The binder covers a mostly helical surface of a DUF6378 domain-containing protein, where aromatic and aliphatic side chains lie among a few charged ones.

Target sequence: MTRKELLETALKATTERGQEYGKPEDNFATIARLWRVYLDTPINAHDVAMMMILFKVARAKANPGHIDNLVDIAGYAACAAELGAGNE

Starting design, a 64-residue minibinder: MSSSRYSKAERAEALKAAVREIYDIVGPTSYGTEEDLLEMVDEAMENDTDAAFFLMMELFDDAF

Predicted complex (target, then binder):
Amino acid sequence: MTRKELLETALKATTERGQEYGKPEDNFATIARLWRVYLDTPINAHDVAMMMILFKVARAKANPGHIDNLVDIAGYAACAAELGAGNE
Amino acid sequence: MSSSRYSKAERAEALKAAVREIYDIVGPTSYGTEEDLLEMVDEAMENDTDAAFFLMMELFDDAF
């Protein structure tokens, strides 16, 4: 998979997800509110995206030939960029 | 202060609530129905709360 193909795959995935399941910021904000309780730690929607990136990094280290982990990292990074565009 | 802000039960309910929210977004998964997933969380919480959180992260990742 080339750099261009990986980025195009991630773009397509994030676009389709937003159309089917609502905006990432709404889903991540809901999860952040619940994770705050479970973790007893003040985290926000951007932190959820960062934690999922770290989760995928661990999986990519364990399975370096599994390119989908890298596509997912790019997708979560795109979500994080949109979450950070606001006044926070 | 005598205790943390959240009991084990409150943390378990928060984790199950997260599973319900994810299931509402994606519907049935390879893990089964919502009830099946919640039973898996309950079993994990009895044995290892880290395993329960990891299970929830796996489910979230499948939804993305």

Every structure described here is modelled, and each gain, loss or lack of change in binding is a computational estimate rather than a measurement.

At the start, the binder's first helix lies along target Tyr21, Ile31, Leu34, Val37 and Tyr38. Its third helix covers target Trp35, Met51, Met52 and Phe55, and its two ends reach target Asp40 and Arg17. Each variant is made from, and compared with, the current lead, which is initially this design.

What does p.Phe53Thr do in the third helix?

Prediction: The variant is predicted to bind worse. Binder Phe53 rests against target Trp35, Tyr38, Leu39 and Met51, whereas the threonine variant cannot be placed reliably on the target. A small polar side chain probably leaves too much of this hydrophobic patch uncovered.

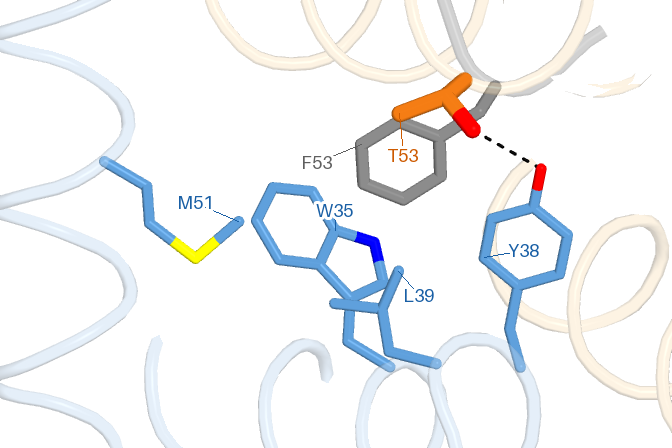
The p.Phe53Thr site with target Trp35, Tyr38, Leu39 and Met51; close-ups show the old side chain in gray, the new one in orange and target residues in blue. These views use one predicted model apiece and draw its polar contacts as dashes; the discussion ignores those that don't recur across predictions.

How does p.Ala14Asn/p.Phe60Trp/p.Ala63Phe fare?

Prediction: The predicted effect is negative. In the lead, Ala14 touches target Val37, Phe60 meets target Phe28, Ile31, Val48 and Met52, and the Ala63 backbone hydrogen-bonds to target Arg17. All three side chains grow, so crowding is plausible, but the modelled complex is too uncertain to show where.

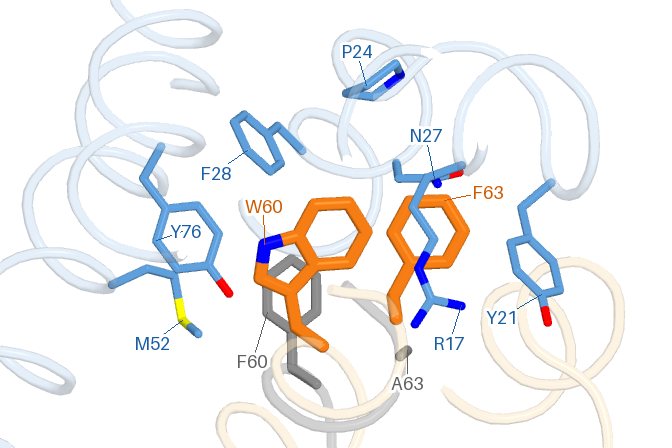
The p.Phe60Trp and p.Ala63Phe sites near target Arg17, Phe28 and Met52.

What follows from p.Ser30Lys/p.Thr49Pro/p.Phe60Val?

Prediction: This variant is predicted to bind better and becomes the current lead. Val60 keeps target Ile31 and Met52, exchanging Phe28 and Val48 for Trp35, while binder Met57 gains target Met51. Pro49 retains the backbone hydrogen bond to target Tyr38 and may stiffen the start of the third helix. Binder residue 30 has no lasting target contact in either form. No one mutation can be credited.

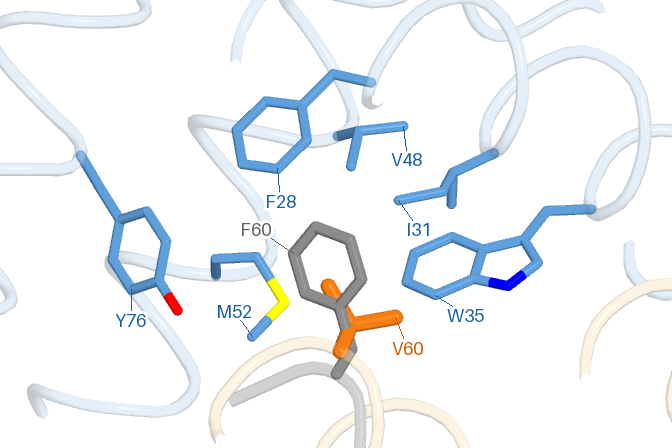
The p.Phe60Val site among target Phe28, Ile31, Trp35 and Met52.

What happens with p.Ser3Gly/p.Leu15Phe/p.Asp50Tyr?

Prediction: Predicted binding is reduced. Phe15 lies against target Tyr38 as leucine does, Tyr50 loses the aspartate's faint contact with that ring, and residue 3 still only grazes target Asp40. Binder Arg5 and Tyr6 both let go of Asp40, suggesting a less settled N-terminal loop.

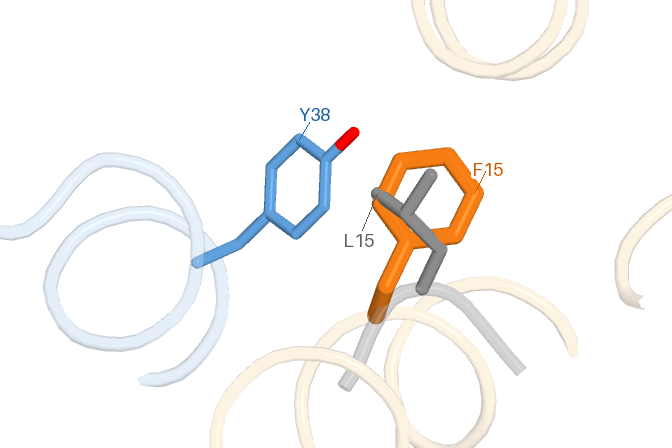
The p.Leu15Phe site beside target Tyr38.

What does p.Phe64Trp do at the C-terminus?

Prediction: It is predicted to diminish binding. Binder Phe64 touches target Asn27 and Ile31 and hydrogen-bonds through its backbone to target Arg17. Tryptophan instead leans on Arg17, Phe28 and Tyr76 without that bond. The larger ring appears to seat the terminus differently.

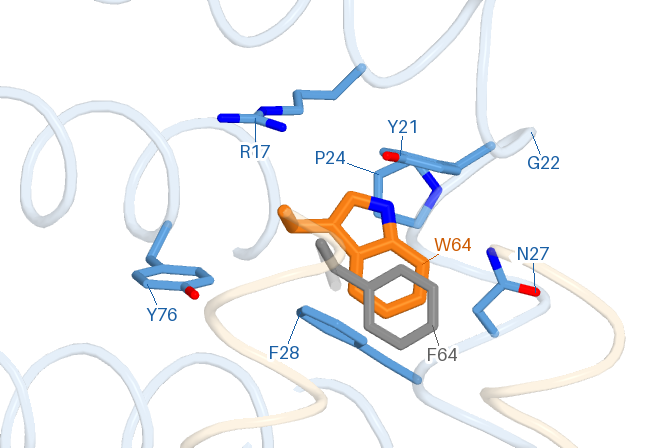
The p.Phe64Trp site with target Arg17, Asn27, Phe28 and Tyr76.

How does p.Arg5Gln/p.Phe53Arg/p.Phe54Trp/p.Phe64Leu compare?

Prediction: It is predicted to bind more weakly. Arg53 keeps only target Tyr38 from the phenylalanine's patch, where a charge is probably unwelcome. Gln5 replaces the salt bridge to target Asp40 with a backbone hydrogen bond, and Leu64 lacks the bond to target Arg17. Trp54 simply maintains contact with target Phe55.

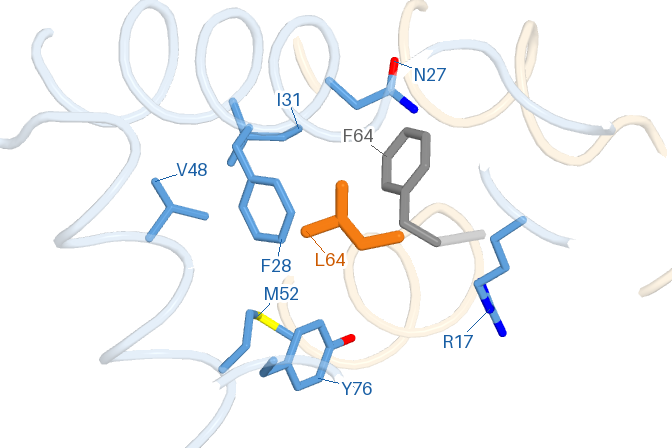
The p.Phe64Leu site with target Arg17, Asn27, Phe28 and Tyr76.

What is the effect of p.Arg5His/p.Phe54Ile/p.Asp61Asn/p.Phe64Ala?

Prediction: The predicted effect is negative. Asn61 still hydrogen-bonds to target Tyr76 but loses the salt bridges to target Lys56 and Arg59, along with nearby packing. His5 forms no salt bridge with target Asp40, and Ile54 scarcely reaches target Phe55. Ala64 preserves the Arg17 bond but leaves target Asn27 and Ile31. Any of these losses could contribute.

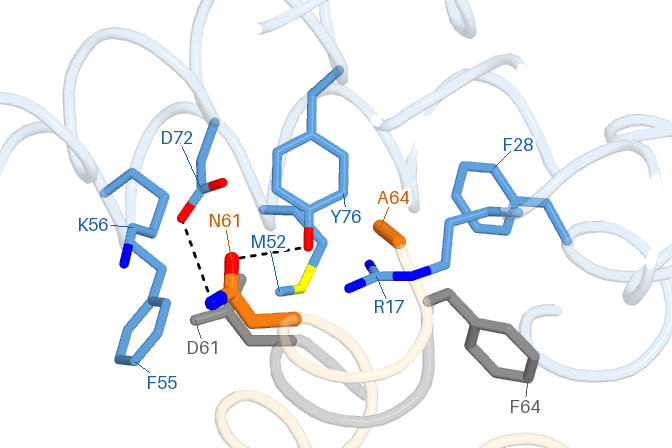
The p.Asp61Asn and p.Phe64Ala sites near target Arg17, Lys56 and Tyr76.

What comes of p.Arg5Glu/p.Phe53Met/p.Val60Leu?

Prediction: The variant is predicted to bind worse. Glu5 brings a like charge toward target Asp40 and hardly contacts it. Met53 remains hydrophobic but misses target Met51, and Leu60 trades target Ile31 for Phe28. Charge repulsion and poorer coverage are both plausible causes.

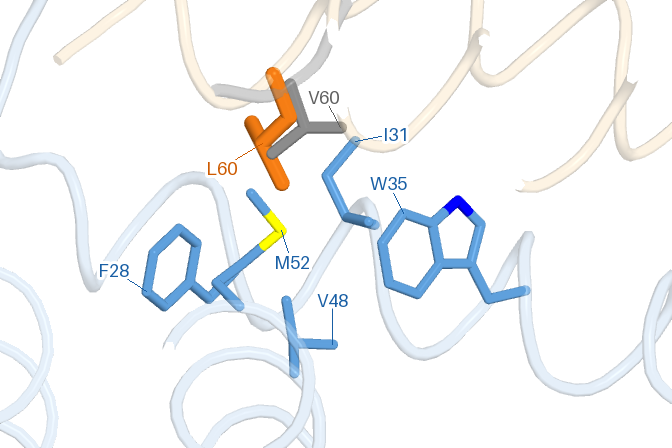
The p.Val60Leu site among target Phe28, Ile31, Trp35 and Met52.

How does the lead respond to p.Arg11Trp/p.Glu21Leu/p.Phe54Met/p.Phe64Ser?

Prediction: Predicted binding is sharply reduced, and no trustworthy arrangement of the complex emerges. The mutations remove the Arg11 side chain that hydrogen-bonds to the target Tyr38 backbone, Glu21's salt bridge with target Arg33, and the rings facing target Phe55 and Ile31. Their separate costs are unknown.

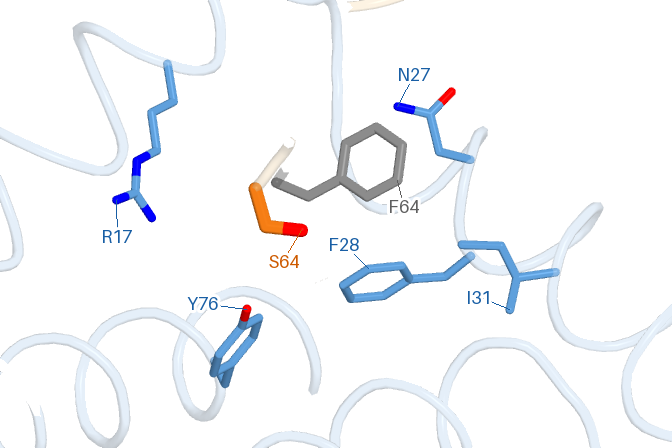
The p.Phe64Ser site near target Arg17, Asn27 and Ile31.

What does p.Ala17Ile/p.Val26Tyr/p.Glu58Phe do?

Prediction: It is predicted to bind more weakly, although each new side chain adds contact. Ile17 sits more fully on target Leu34, Tyr26 keeps target Tyr21 and hydrogen-bonds to Asn27, and Phe58 reaches target Arg59 as well as Phe55. Binder Phe64, however, moves from target Asn27 and Ile31 to Asp72 and Gly75, which may offset the additions.

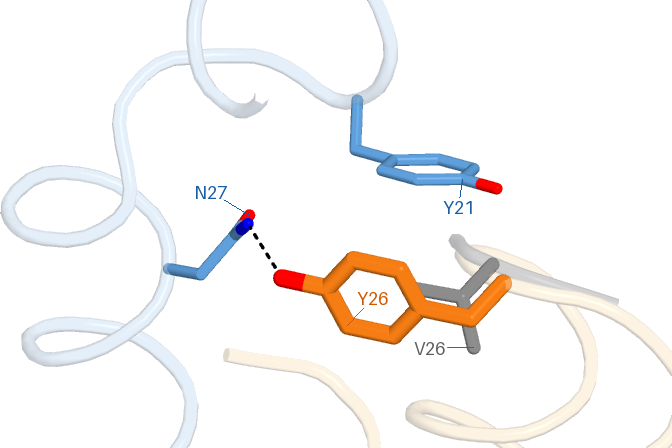
The p.Val26Tyr site beside target Tyr21 and Asn27.

What happens with p.Tyr6Arg/p.Phe53Ile/p.Phe54Leu/p.Ala63Leu?

Prediction: The predicted effect is strongly negative. Ile53 retains only target Tyr38, Leu54 merely brushes target Phe55, and Arg6 holds target Val37 but not Asp40. The hydrogen bonds from binder Arg11 and Pro49 to Tyr38 disappear, as does Arg5's salt bridge. Leu63's new packing against target Tyr21 and Ile31 apparently cannot compensate.

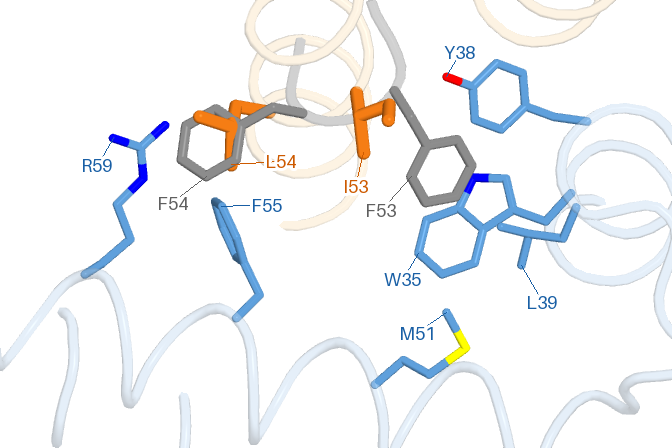
The p.Phe53Ile and p.Phe54Leu sites facing target Trp35, Tyr38, Met51 and Phe55.

How does p.Glu21Thr/p.Asp48Gly/p.Pro49Thr fare?

Prediction: This combination is predicted to diminish binding. The short, neutral Thr21 loses the salt bridge to target Arg33 and most contact with target Leu34. Binder residue 48 stays off the target, and Thr49 keeps the backbone bond to target Tyr38. The lost charge pair may matter, as may extra flexibility from adding glycine and removing proline.

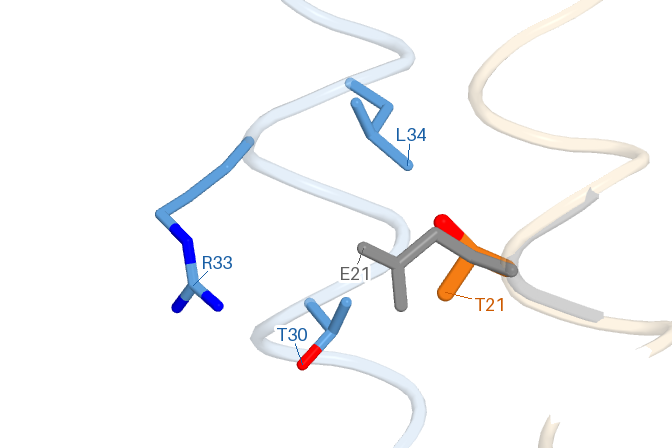
The p.Glu21Thr site near target Thr30, Arg33 and Leu34.

What follows from p.Ala14Val/p.Phe53Arg/p.Asp61Glu?

Prediction: The variant is predicted to bind far worse, with no dependable placement on the target. Arginine again replaces the ring on the target Trp35 patch, making it a likely contributor. Extra bulk beside target Val37, or a longer acid near target Lys56 and Asp72, could add to the cost.

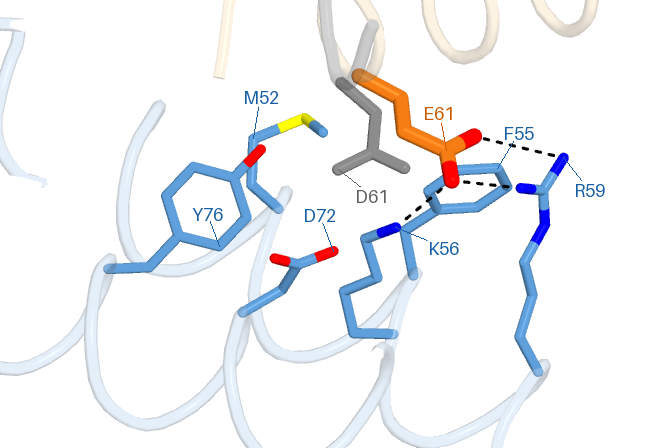
The p.Asp61Glu site with target Lys56, Arg59, Asp72 and Tyr76.

What does p.Asp61Ser do by itself?

Prediction: Predicted binding is essentially unchanged, and the lead stays. Serine gives up the salt bridges to target Lys56 and Arg59 and the bond to Tyr76, but hydrogen-bonds to Lys56 and still touches Phe55. It also removes a negative charge from beside target Asp72, so relief from repulsion may balance the lost attraction.

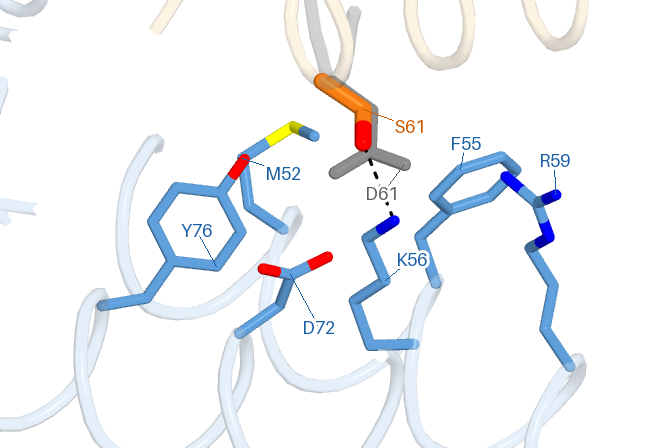
The p.Asp61Ser site with target Phe55, Lys56, Arg59 and Asp72.

What does p.Met56Thr do in the third helix?

Prediction: The mutation is predicted to boost binding and joins the current lead. Methionine only packs against target Trp35, while threonine also hydrogen-bonds to it. Binder Ala17, Ile22 and Pro49 gain packing on target Leu34, Ile31 and Tyr38 respectively, though Phe54 leaves target Phe55 and Phe64 leaves Ile31. The shorter side chain may let the helices settle closer while giving the indole a polar partner.

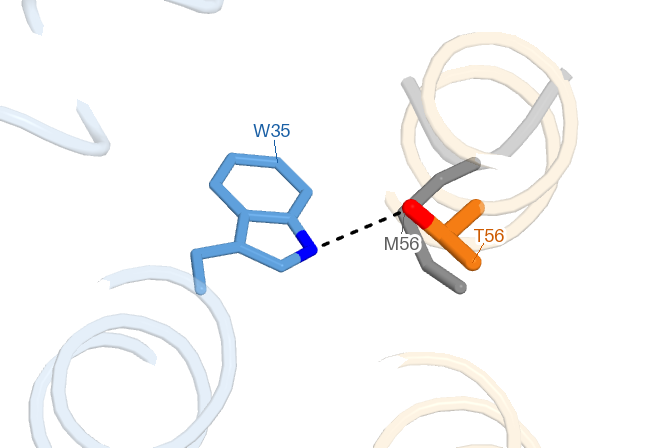
The p.Met56Thr site beside target Trp35.

What is the effect of p.Asp50Ala?

Prediction: The predicted effect is about neutral, so the lead is retained. Binder Asp50 now hydrogen-bonds to target Tyr38 through both backbone and side chain, whereas alanine makes only glancing contact. Those bonds seem to contribute little overall, perhaps because water can replace them.

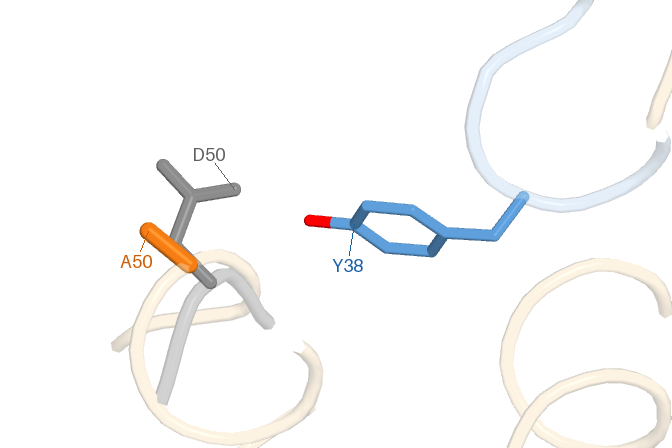
The p.Asp50Ala site beside target Tyr38.

How does p.Ala17Glu/p.Lys30Ser/p.Met57Leu/p.Val60Phe compare?

Prediction: Predicted binding is much the same, and the lead is kept. Phe60 adds target Phe28 and Val48 to valine's contacts, while Leu57 keeps target Trp35 but exchanges Met51 and Phe55 for Met52. Glu17 stays on target Leu34, and binder residue 30 remains out of contact. Gains and losses may cancel, so valine is not clearly superior at 60.

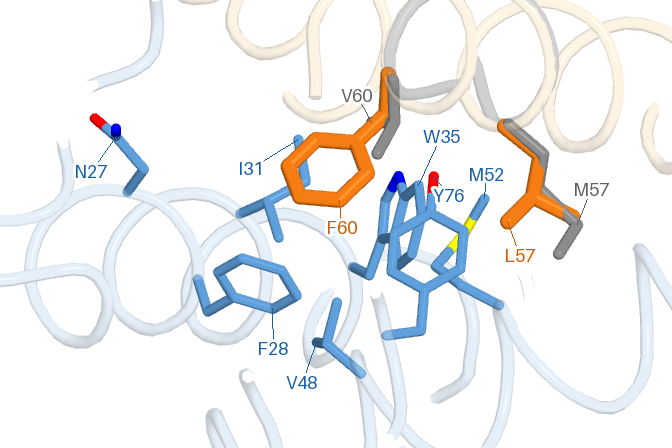
The p.Val60Phe and p.Met57Leu sites among target Phe28, Trp35, Val48 and Met52.

What comes of p.Tyr6Met/p.Val26Tyr/p.Phe53Gly/p.Phe64Tyr?

Prediction: The variant is predicted to bind much more weakly. Gly53 all but vacates the patch around target Trp35 and may destabilize its own helix. Met6 shifts from target Val37 and Asp40 to Tyr38, Tyr64 loses the backbone bond to target Arg17, and Tyr26 stays on target Tyr21. Binder Arg11's bond to Tyr38 also goes, suggesting widespread loosening.

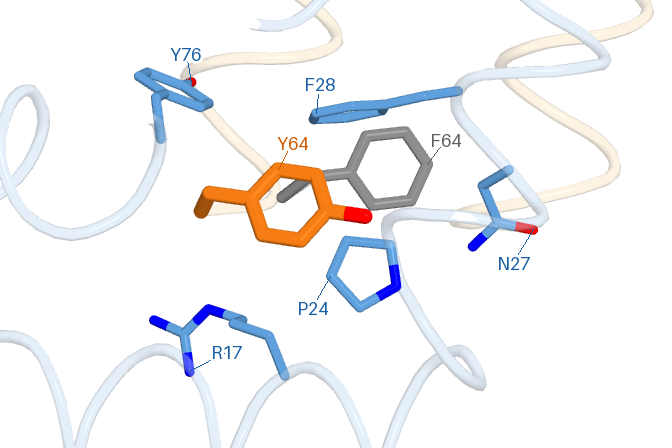
The p.Phe64Tyr site with target Arg17, Pro24, Phe28 and Tyr76.

What happens with p.Ala17Gln/p.Ile25Thr/p.Met40Arg/p.Asp50Ala?

Prediction: Predicted binding is improved, and this variant becomes the current lead. Gln17 keeps contact with target Leu34, Thr25 largely withdraws from target Tyr21 and Asn27, and binder residue 40 stays clear of the target. Ala50 gives up the bonds to target Tyr38, a change that is about neutral alone. These contacts do not explain the gain.

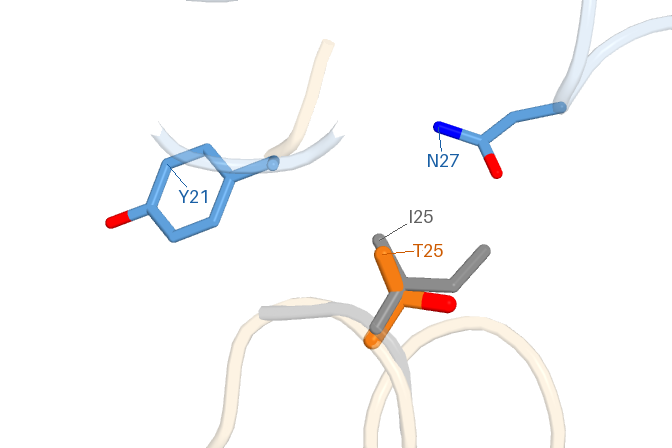
The p.Ile25Thr site beside target Tyr21 and Asn27.

That lead is the best design overall and is predicted to bind far better than the start, with a confidently modelled interface. It carries p.Ala17Gln/p.Ile25Thr/p.Ser30Lys/p.Met40Arg/p.Thr49Pro/p.Asp50Ala/p.Met56Thr/p.Phe60Val.

Final sequence: MSSSRYSKAERAEALKQAVREIYDTVGPTKYGTEEDLLERVDEAMENDPAAAFFLTMELVDDAF

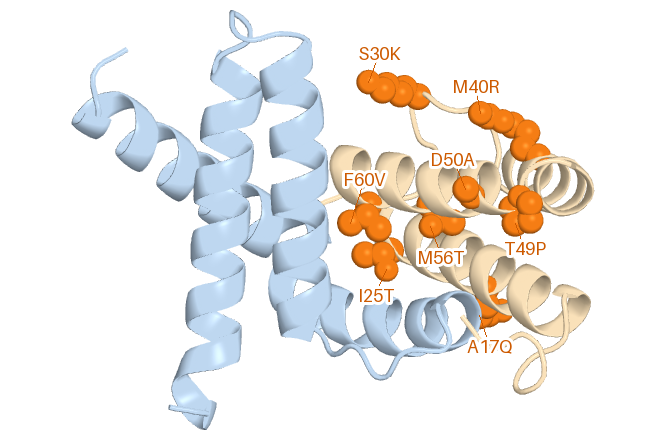
The whole final complex, with the target in pale blue, the binder in pale orange and side chains that differ from the start as orange spheres.

The predictions favor a binder that covers the hydrophobic surface around target Trp35, Tyr38, Met51 and Met52. Phenylalanine at binder position 53 appears central, since every variant replacing it is predicted to bind worse. Beside it, the models favor threonine at 56 to hydrogen-bond with Trp35, and accept hydrophobic pairs at 57 and 60, either Met/Val or Leu/Phe. They also favor Phe64, with its backbone bonded to target Arg17; tryptophan there lowers predicted binding by itself.

With less certainty, because the evidence comes from combined mutations, they favor binder Arg5 and Tyr6 near target Asp40, Arg11 and Pro49 at target Tyr38, a small Ala14 against target Val37, and Glu21 on the first helix. The acids at binder positions 50 and 61 each appear dispensable. The predictions argue against small or charged side chains at 53, an acid facing target Asp40, and adding bulk merely to make more contacts.